Designing a minibinder for a Mesonia ABC transporter protein

The surface this binder covered in the models combined a loop with neighbouring helices, mixing hydrophobic side chains with charged ones. It belongs to a putative ABC transport system ATP-binding protein from Mesonia, and the sequence shown may be one domain of it.

Target: MIQTKNLEFSYHSKNGMKFPDISLDQEEDLVIIGDSGKGKTTLLKLLSLLLKPLSGEIFINNTAIHTFSEREKDNFRRKHIGLVFQKSNFIQSLSLIENIQAKILFSKSKVESSAIKTILEDLGIADLMHQRMFALSEGQKQRASIALAVINNPSIILADEPTSSLDDTNSRKVINLLKATAKRSGSNLILVTHDKRIVPEFSKMIEL

Starting binder: MYEKFKKLVKELEKLAKKMDDKEAKEAALFFLRKFKKLVENGEISDEDLEKIIELIEKYIEKVEKKYQ

A model of the two together, with the target as the first chain:
């Protein structure tokens, strides 16, 4: 369960961004739509504790996460938050499995090898495990980004424009995979996008 | 950037020898060997090297804070 109340943020000025309140029950998903510059990515960064709100509250399962110390924020992100970005920050010279293993190591996460294989199989990219990232298609790289986001079995998946570089067919496949992955793990899914066509596929919608 | 990479590799190698967690130690040394080979063979872009440098830097900071 995810709740926000009166969230505000400002980068440099007195003109803060005010965000609509969010209320998501177990297994609900949310799409956030808006024009460029309306704060979609800022809102995701607030929810993932990468930015501190100027004011307002964020609750995950009735815990006020906006009050966490930096150590508590690091632990919460590592354990509970999966982030999917439009462009993944893969090391292109490494294989898919090497990128995953590096993320696990350098983030100090603990993930069993069998879980990695299962996730890659579920995403239809297990056969690509030993391929260098530069050899993957954009759709395959996006599936790999989903794998990285869910490898730690998060309770919340936050996706920032995950289909903006994809054609319609591949966009639908990625959205369906994200929703299926969230349902399988019992995670909430929050997705920001410019693409209004996918709004009907979500339980809730917020326009920024 | 190459000199910064070499310095960070040496620093992490030294740190890894002090680590109690056998699996974390082995994984860190494995990736350092992999990164060194990519650089020596010219198989790495400037962009990838920058990402690797940031990765190692952040890891060293986290581990050093634990032991202070």
């Amino acid at each position: 369960m995810i709740q926000t109340k009166n969230l505000e943020f400002s980068y440099h000025s007195k003109n803060g961004m005010k965000f609509p309140d969010i209320s998501l029950d177990q297994e609900e998903d949310l799409v956030i739509i808006g024009d460029s510059g309306k704060g979609k990515t800022t809102l995701l960064k607030l929810l993932s504790l990468l930015l501190k709100p100027l004011s307002g509250e964020i609750f995950i399962n009735n815990t006020a996460i906006h009050t966490f110390s930096e150590r508590e924020k690091d632990n919460f992100r590592r354990k509970h938050i999966g982030l999917v970005f439009q462009k993944s920050n893969f090391i292109q010279s490494l294989s898919l499995i090497e990128n995953i293993q590096a993320k696990i190591l350098f983030s100090k996460s603990k993930v069993e090898s069998s879980a990695i294989k299962t996730i890659l199989e579920d995403l239809g990219i297990a056969d690509l495990m030993h391929q260098r990232m530069f050899a993957l298609s954009e759709g395959q790289k996006q599936r790999a980004s989903i794998a990285l986001a869910v490898i730690n079995n998060p309770s919340i998946i936050l996706a920032d424009e995950p289909t903006s570089s994809l054609d319609d067919t591949n966009s639908r496949k990625v959205i369906n995979l994200l929703k299926a992955t969230a349902k399988r793990s019992g995670s909430n899914l929050i997705l920001v996008t410019h693409d209004k066509r996918i709004v009907p596929e979500f339980s809730k919608m917020i326009e920024l | 950037m190459y000199e910064k990479f070499k310095k960070l590799v040496k620093e992490l190698e030294k740190l890894a020898k002090k680590m109690d967690d056998k699996e974390a130690k082995e994984a860190a040394l494995f990736f350092l060997r992999k990164f060194k080979k990519l650089v020596e063979n010219g198989e790495i872009s400037d962009e990838d090297l920058e990402k690797i440098i940031e990765l190692i830097e952040k890891y060293i900071e986290k581990v050093e804070k634990k032991y202070q």

All structures and outcomes here are a model's predictions, and none was checked by experiment.

The 68-residue binder faced the target with its second and third helices. Its Phe31, Phe35, Leu55 and Tyr59 gathered around target Phe106, while Glu43, Asp48 and Lys51 hydrogen-bonded to the target loop running from Asn89 to Leu94. Each variant was built on the current lead, the best design up to that point, and compared with it.

Variant 1. Phe31Leu + Glu43Lys + Ile52Leu decreased predicted affinity. Phe31 had spanned target Glu98, Gln101, Ala102, Leu105 and Phe106, but the smaller leucine fell short of Glu98 and Phe106. Lys43 gave up a salt bridge to target Arg132 and a backbone hydrogen bond to Ser93, while Leu52 still met Ile91. With the substitutions made together, none could be singled out.

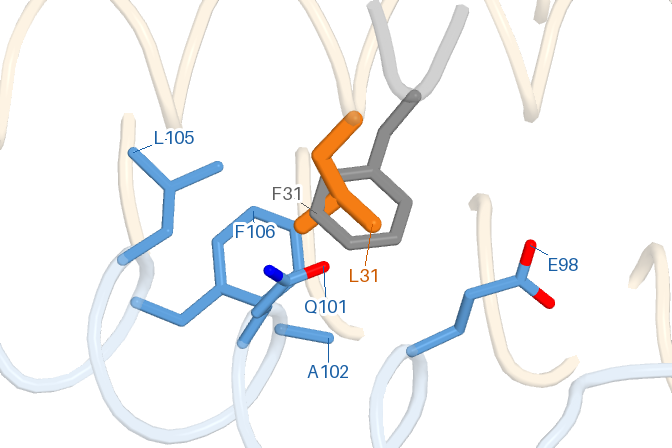
Phe31Leu beside target Glu98, Gln101, Ala102, Leu105 and Phe106, with the old side chain gray, the new one orange and target residues blue. Here and below, any dashes link polar atoms that lie close in one sampled model; only those that persist from model to model count as bonds in the text.

Variant 2. With Phe35Leu + Asp48Asn + Tyr59His, computed binding went down sharply. The model could no longer place the binder reliably, so the new contacts were unknown. Phe35 and Tyr59 had both leaned on target Phe106, and Asp48 had hydrogen-bonded to Gln92 and Ser93. Disturbing both regions at once may have been too much.

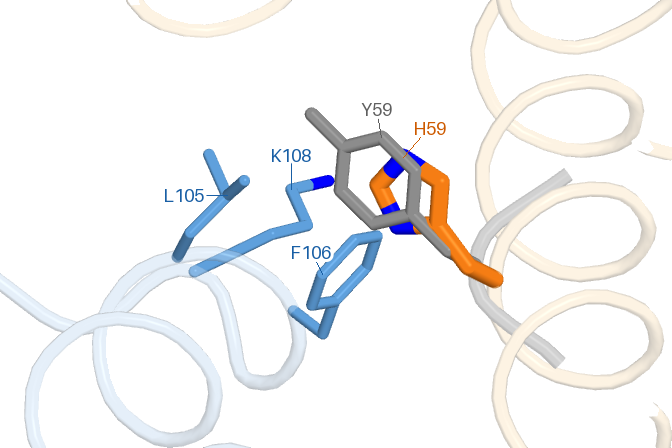
Tyr59His near target Leu105, Phe106 and Lys108, with the variant laid onto the earlier pose.

Variant 3. Lys65Arg left predicted affinity about the same. The lysine had no lasting partner, whereas arginine formed a salt bridge with target Asp74. An exposed ion pair competes with water, which may explain why it added so little. It was not kept.

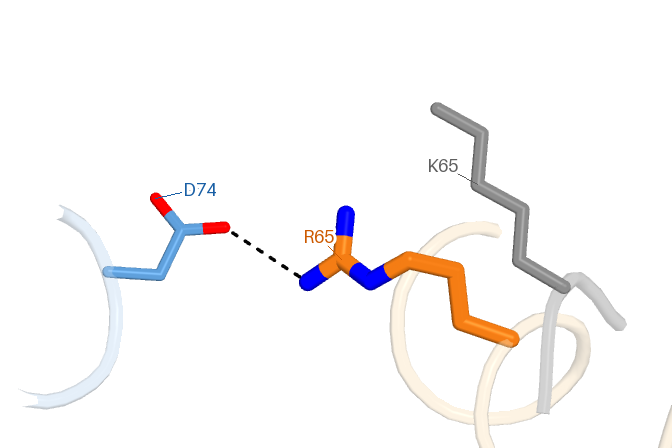
Lys65Arg and target Asp74.

Variant 4. Glu43Pro + Ile44Met + Leu55Arg was predicted to diminish binding greatly, and the binder's position became uncertain. Leu55 had rested against target Phe106, a hydrophobic spot likely to suit a charge poorly. Proline could also have distorted the binder loop, where Glu43 had bonded to target Ser93 and Ile44 had only grazed it.

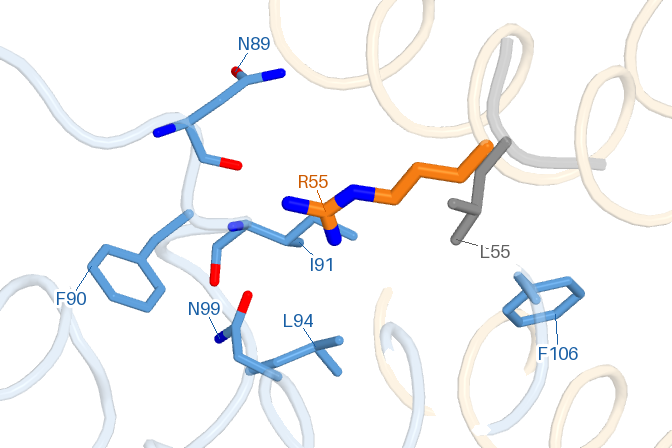
Leu55Arg among target Phe90, Ile91, Leu94 and Phe106, overlaid on the earlier pose.

Variant 5. Computed binding fell steeply for Phe35Leu + Glu43Tyr + Asp48Gly, again without a dependable pose. Glycine has no side chain to reproduce Asp48's bonds to the target loop, and tyrosine cannot form Glu43's salt bridge. As in variant 2, Phe35 and Asp48 changed together, so their roles could not be separated.

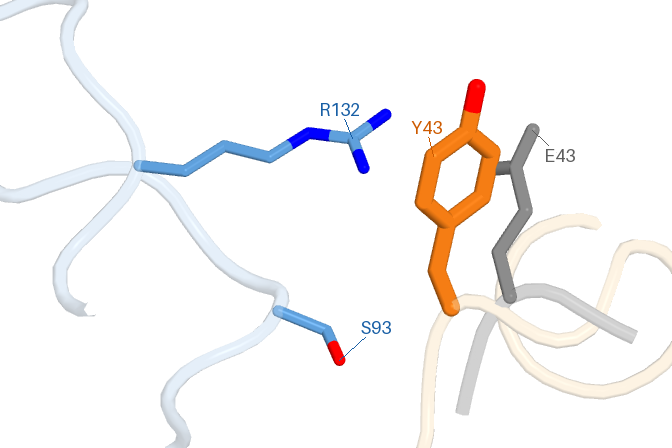
Glu43Tyr near target Ser93 and Arg132, superimposed on the earlier pose.

Variant 6. Phe31Asn alone caused a large decrease in predicted affinity. No trustworthy arrangement of the complex remained. The ring had covered the target helix around Ala102 and Leu105, and a small polar amide was probably a poor replacement on that nonpolar patch.

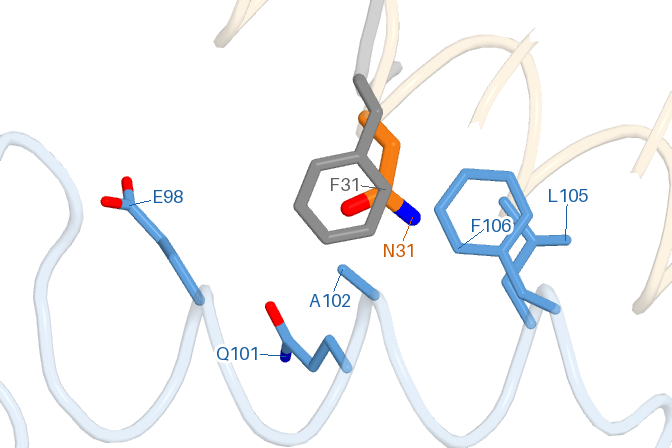
Phe31Asn facing target Glu98, Gln101, Ala102, Leu105 and Phe106.

Variant 7. Glu43Gly made little difference to computed binding. The links to target Arg132 and Ser93 disappeared, while binder Leu38 picked up target Leu94. Glu43's contacts therefore looked dispensable, suggesting that their loss alone did not explain the earlier drops. The starting design remained the current lead.

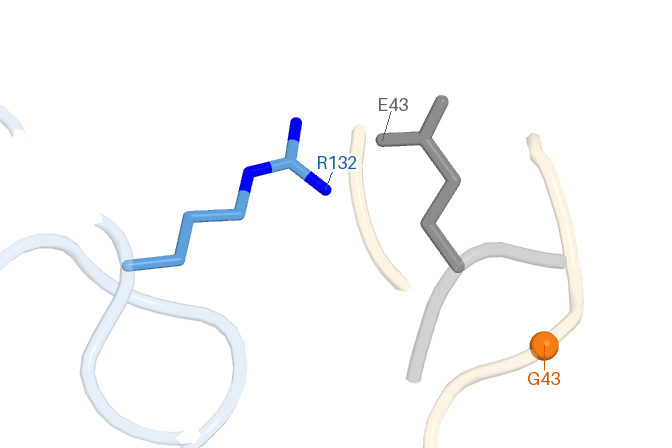
Glu43Gly and target Arg132.

Variant 8. Predicted affinity decreased with Tyr59Arg. Arginine still lay against target Phe106 and Lys108, but it replaced an aromatic ring with a positive charge next to that lysine. Binder Lys62 also ended up near target Arg78, so repulsion was a plausible cause.

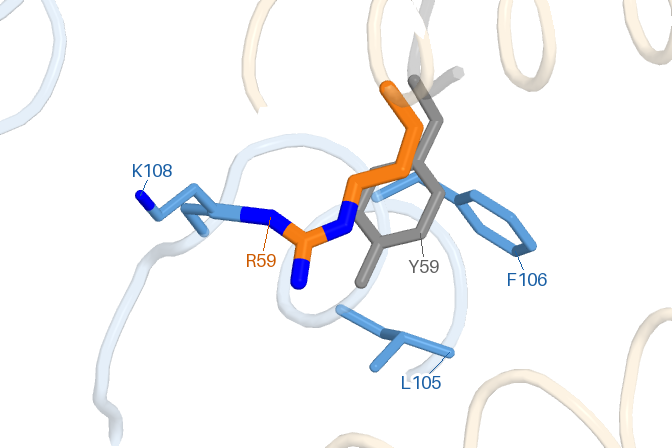
Tyr59Arg beside target Leu105, Phe106 and Lys108.

Variant 9. Lys62Met was predicted to boost binding. The lysine had only brushed target Phe106 and Lys108, whereas methionine settled against Arg78, Ser107 and Lys108. A flexible, uncharged side chain can probably lie along the hydrocarbon stems of these basic residues without being repelled. This became the current lead.

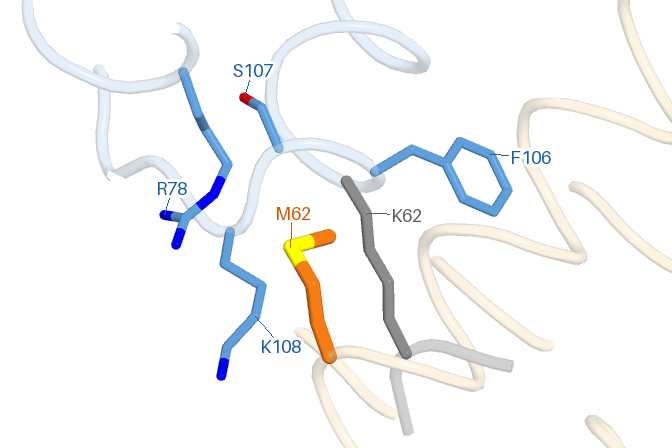
Lys62Met among target Arg78, Phe106, Ser107 and Lys108.

Variant 10. For Ala28Leu + Tyr59Ile + Lys66Trp, computed binding went down. Leu28 reached target Leu105 more fully than alanine had, but Ile59 lost the tyrosine's hold on Leu105, Phe106 and Lys108, and binder Phe31 slipped off Phe106. Trp66 hardly met target Lys108. The missing ring at position 59 was a likely contributor, though it was not tested alone.

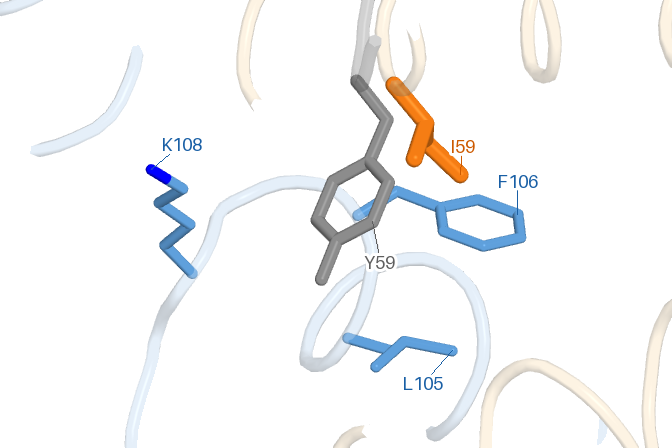
Tyr59Ile near target Leu105, Phe106 and Lys108.

Variant 11. Lys65Arg + Lys66Glu increased predicted affinity. Arg65 paired with target Asp74 and touched Glu70. At position 66, a positive charge close to target Lys108 gave way to a salt bridge with it. Since Lys65Arg had been neutral in the starting design, the charge reversal may have mattered more, or the two may have cooperated. Both were carried forward.

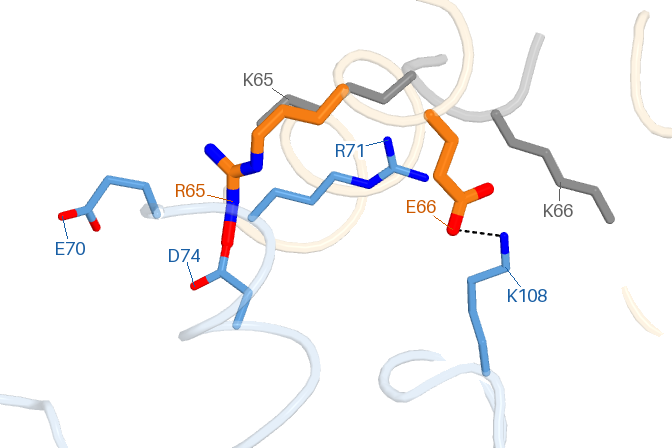
Lys65Arg + Lys66Glu with target Glu70, Arg71, Asp74 and Lys108.

Variant 12. Computed binding went up with Lys25Val + Ala28Leu + Lys51Ala. Leu28 extended onto target Leu105 and Phe106, while position 25 stayed out of contact. Ala51 lost the lysine's hydrogen bond to the target Phe90 backbone, but binder Glu54 gained one to Asn89, and Phe35 reached Ile91. Extra hydrophobic coverage may have helped, although Leu28 had also appeared in the weaker-predicted variant 10. All three entered the current lead.

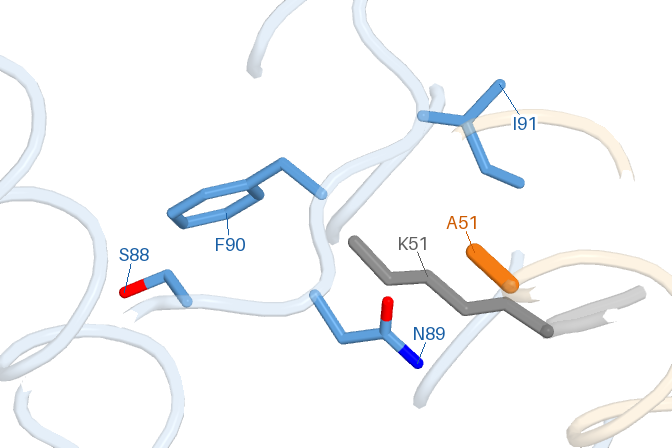
Lys51Ala beside target Ser88, Asn89, Phe90 and Ile91.

Variant 13. Leu38Gly left computed binding essentially unchanged. Both the leucine's contact with target Ser93 and binder Glu43's backbone bond to that serine vanished. A hydrophobic group apparently offered little at this polar spot, and the substitution was not adopted.

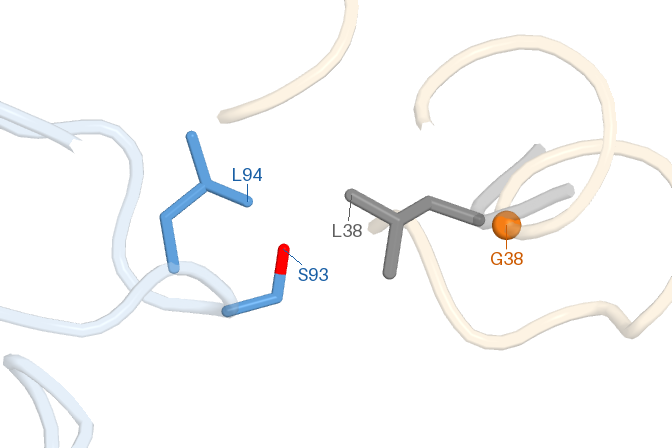
Leu38Gly near target Ser93 and Leu94.

Variant 14. Leu12Glu + Glu47Arg was predicted to diminish binding. Glu47 had formed a salt bridge with target Lys87, which arginine traded for a hydrogen bond to the Ser88 backbone and contact with Gln92. Leu12, in the binder's first helix, had scarcely reached target Phe106, so any harm from a charge there might have come through the binder's own fold.

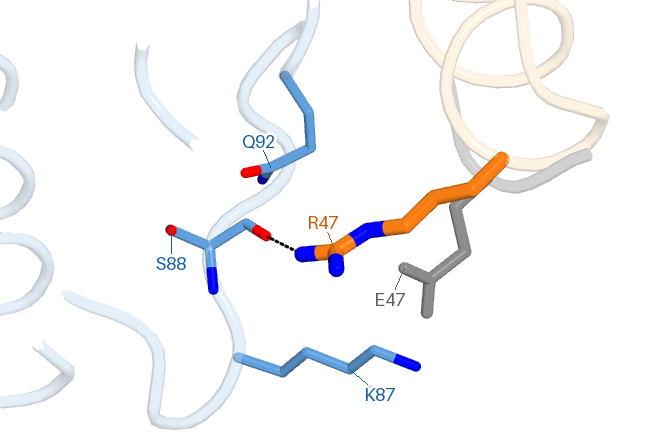
Glu47Arg with target Lys87, Ser88 and Gln92.

Variant 15. Predicted affinity went down with Leu12Val + Arg65Lys + Glu66Tyr. Lys65 kept the salt bridge to target Asp74 but lost Glu70, and Val12 had no stable target contact. Tyr66 met target Arg71, at the cost of the glutamate's salt bridges to Arg78 and Lys108. That fitted a preference for negative charge at position 66, without proving it.

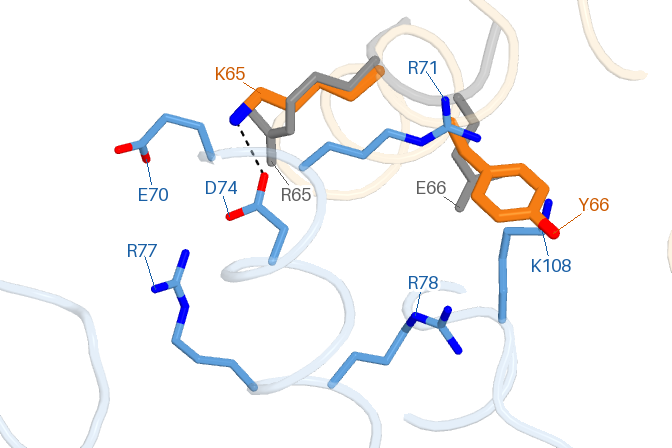
Arg65Lys + Glu66Tyr among target Glu70, Arg71, Asp74, Arg78 and Lys108.

Variant 16. Ile52Thr + Leu55Val sent computed binding far down. Thr52 retained only a glancing contact with target Ile91, though Val55 still touched Phe106. Hydrogen bonds from binder Asp48 to target Ser93 and from Glu54 to Asn89 were also lost. The shorter side chains probably underfilled the hydrophobic centre and loosened the grip on the adjoining loop.

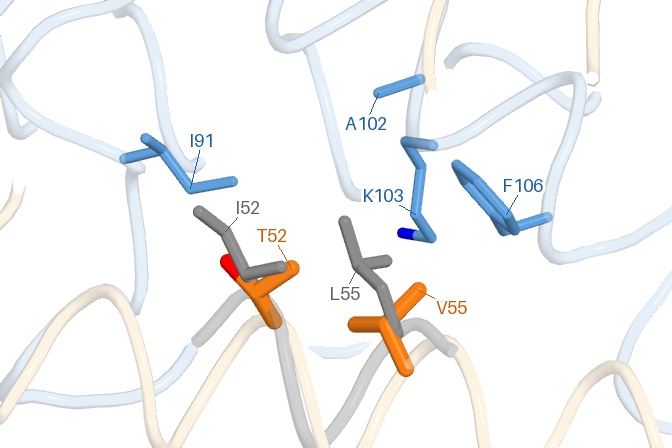
Ile52Thr + Leu55Val against target Ile91, Ala102, Lys103 and Phe106.

Variant 17. Leu38Arg + Ala51Lys + Tyr59Phe increased predicted affinity. Where leucine had simply touched target Ser93, Arg38 hydrogen-bonded to its backbone and paired with Glu98, despite lying near Arg132. The restored Lys51 regained its bond to the target Phe90 backbone, and Phe59 kept the ring contacts with Phe106 and Lys108. Binder Ile52 gained Phe106 as Phe31 lost it. The new polar bonds were a plausible source of the improvement, but no substitution was isolated. All three were kept.

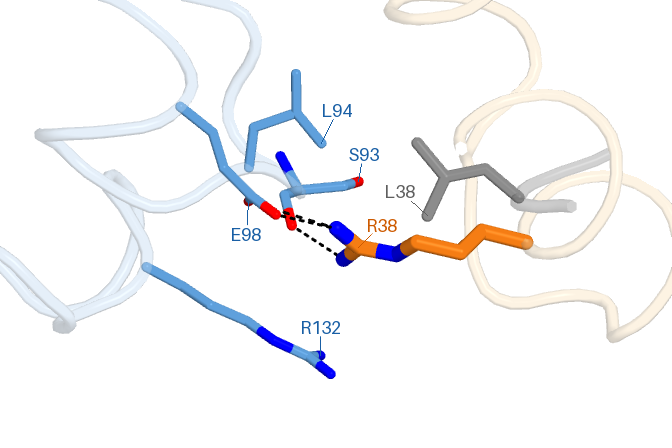
Leu38Arg with target Ser93, Leu94, Glu98 and Arg132, the old binder laid onto the new pose.

Variant 17 was the best design overall, with a confidently modelled interface and predicted affinity far above the start. It carried Lys25Val + Ala28Leu + Leu38Arg + Tyr59Phe + Lys62Met + Lys65Arg + Lys66Glu.

Final binder: MYEKFKKLVKELEKLAKKMDDKEAVEALLFFLRKFKKRVENGEISDEDLEKIIELIEKFIEMVEREYQ

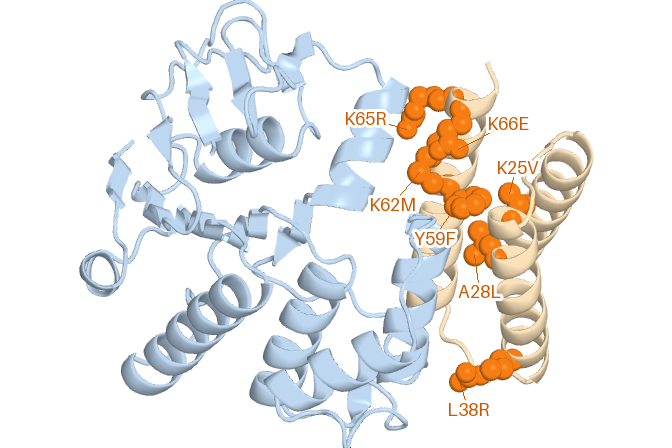
The final complex, with the target pale blue, the binder pale orange and side chains that differ from the start as orange spheres.

For this target, the predictions favored a well-filled hydrophobic centre. Binder Leu28, Ile52, Leu55, Ile56 and an aromatic ring at 59 surrounded target Phe106, while Phe31 covered Ala102 and Leu105, and Phe35 met Leu94. Along the target loop, the favored design used Asp48, Arg38 and Lys51 to hydrogen-bond to the backbone, although Lys51 and the original side chains at 38 and 43 could be spared. Near target Arg78 and Lys108, the predictions preferred uncharged methionine at 62 and, less certainly, glutamate at 66, accompanied by Arg65 facing Asp74. They argued against a small polar residue at 31, shortening 52 and 55 together, replacing Phe35 and Asp48 together, and placing positive charge beside target Lys108.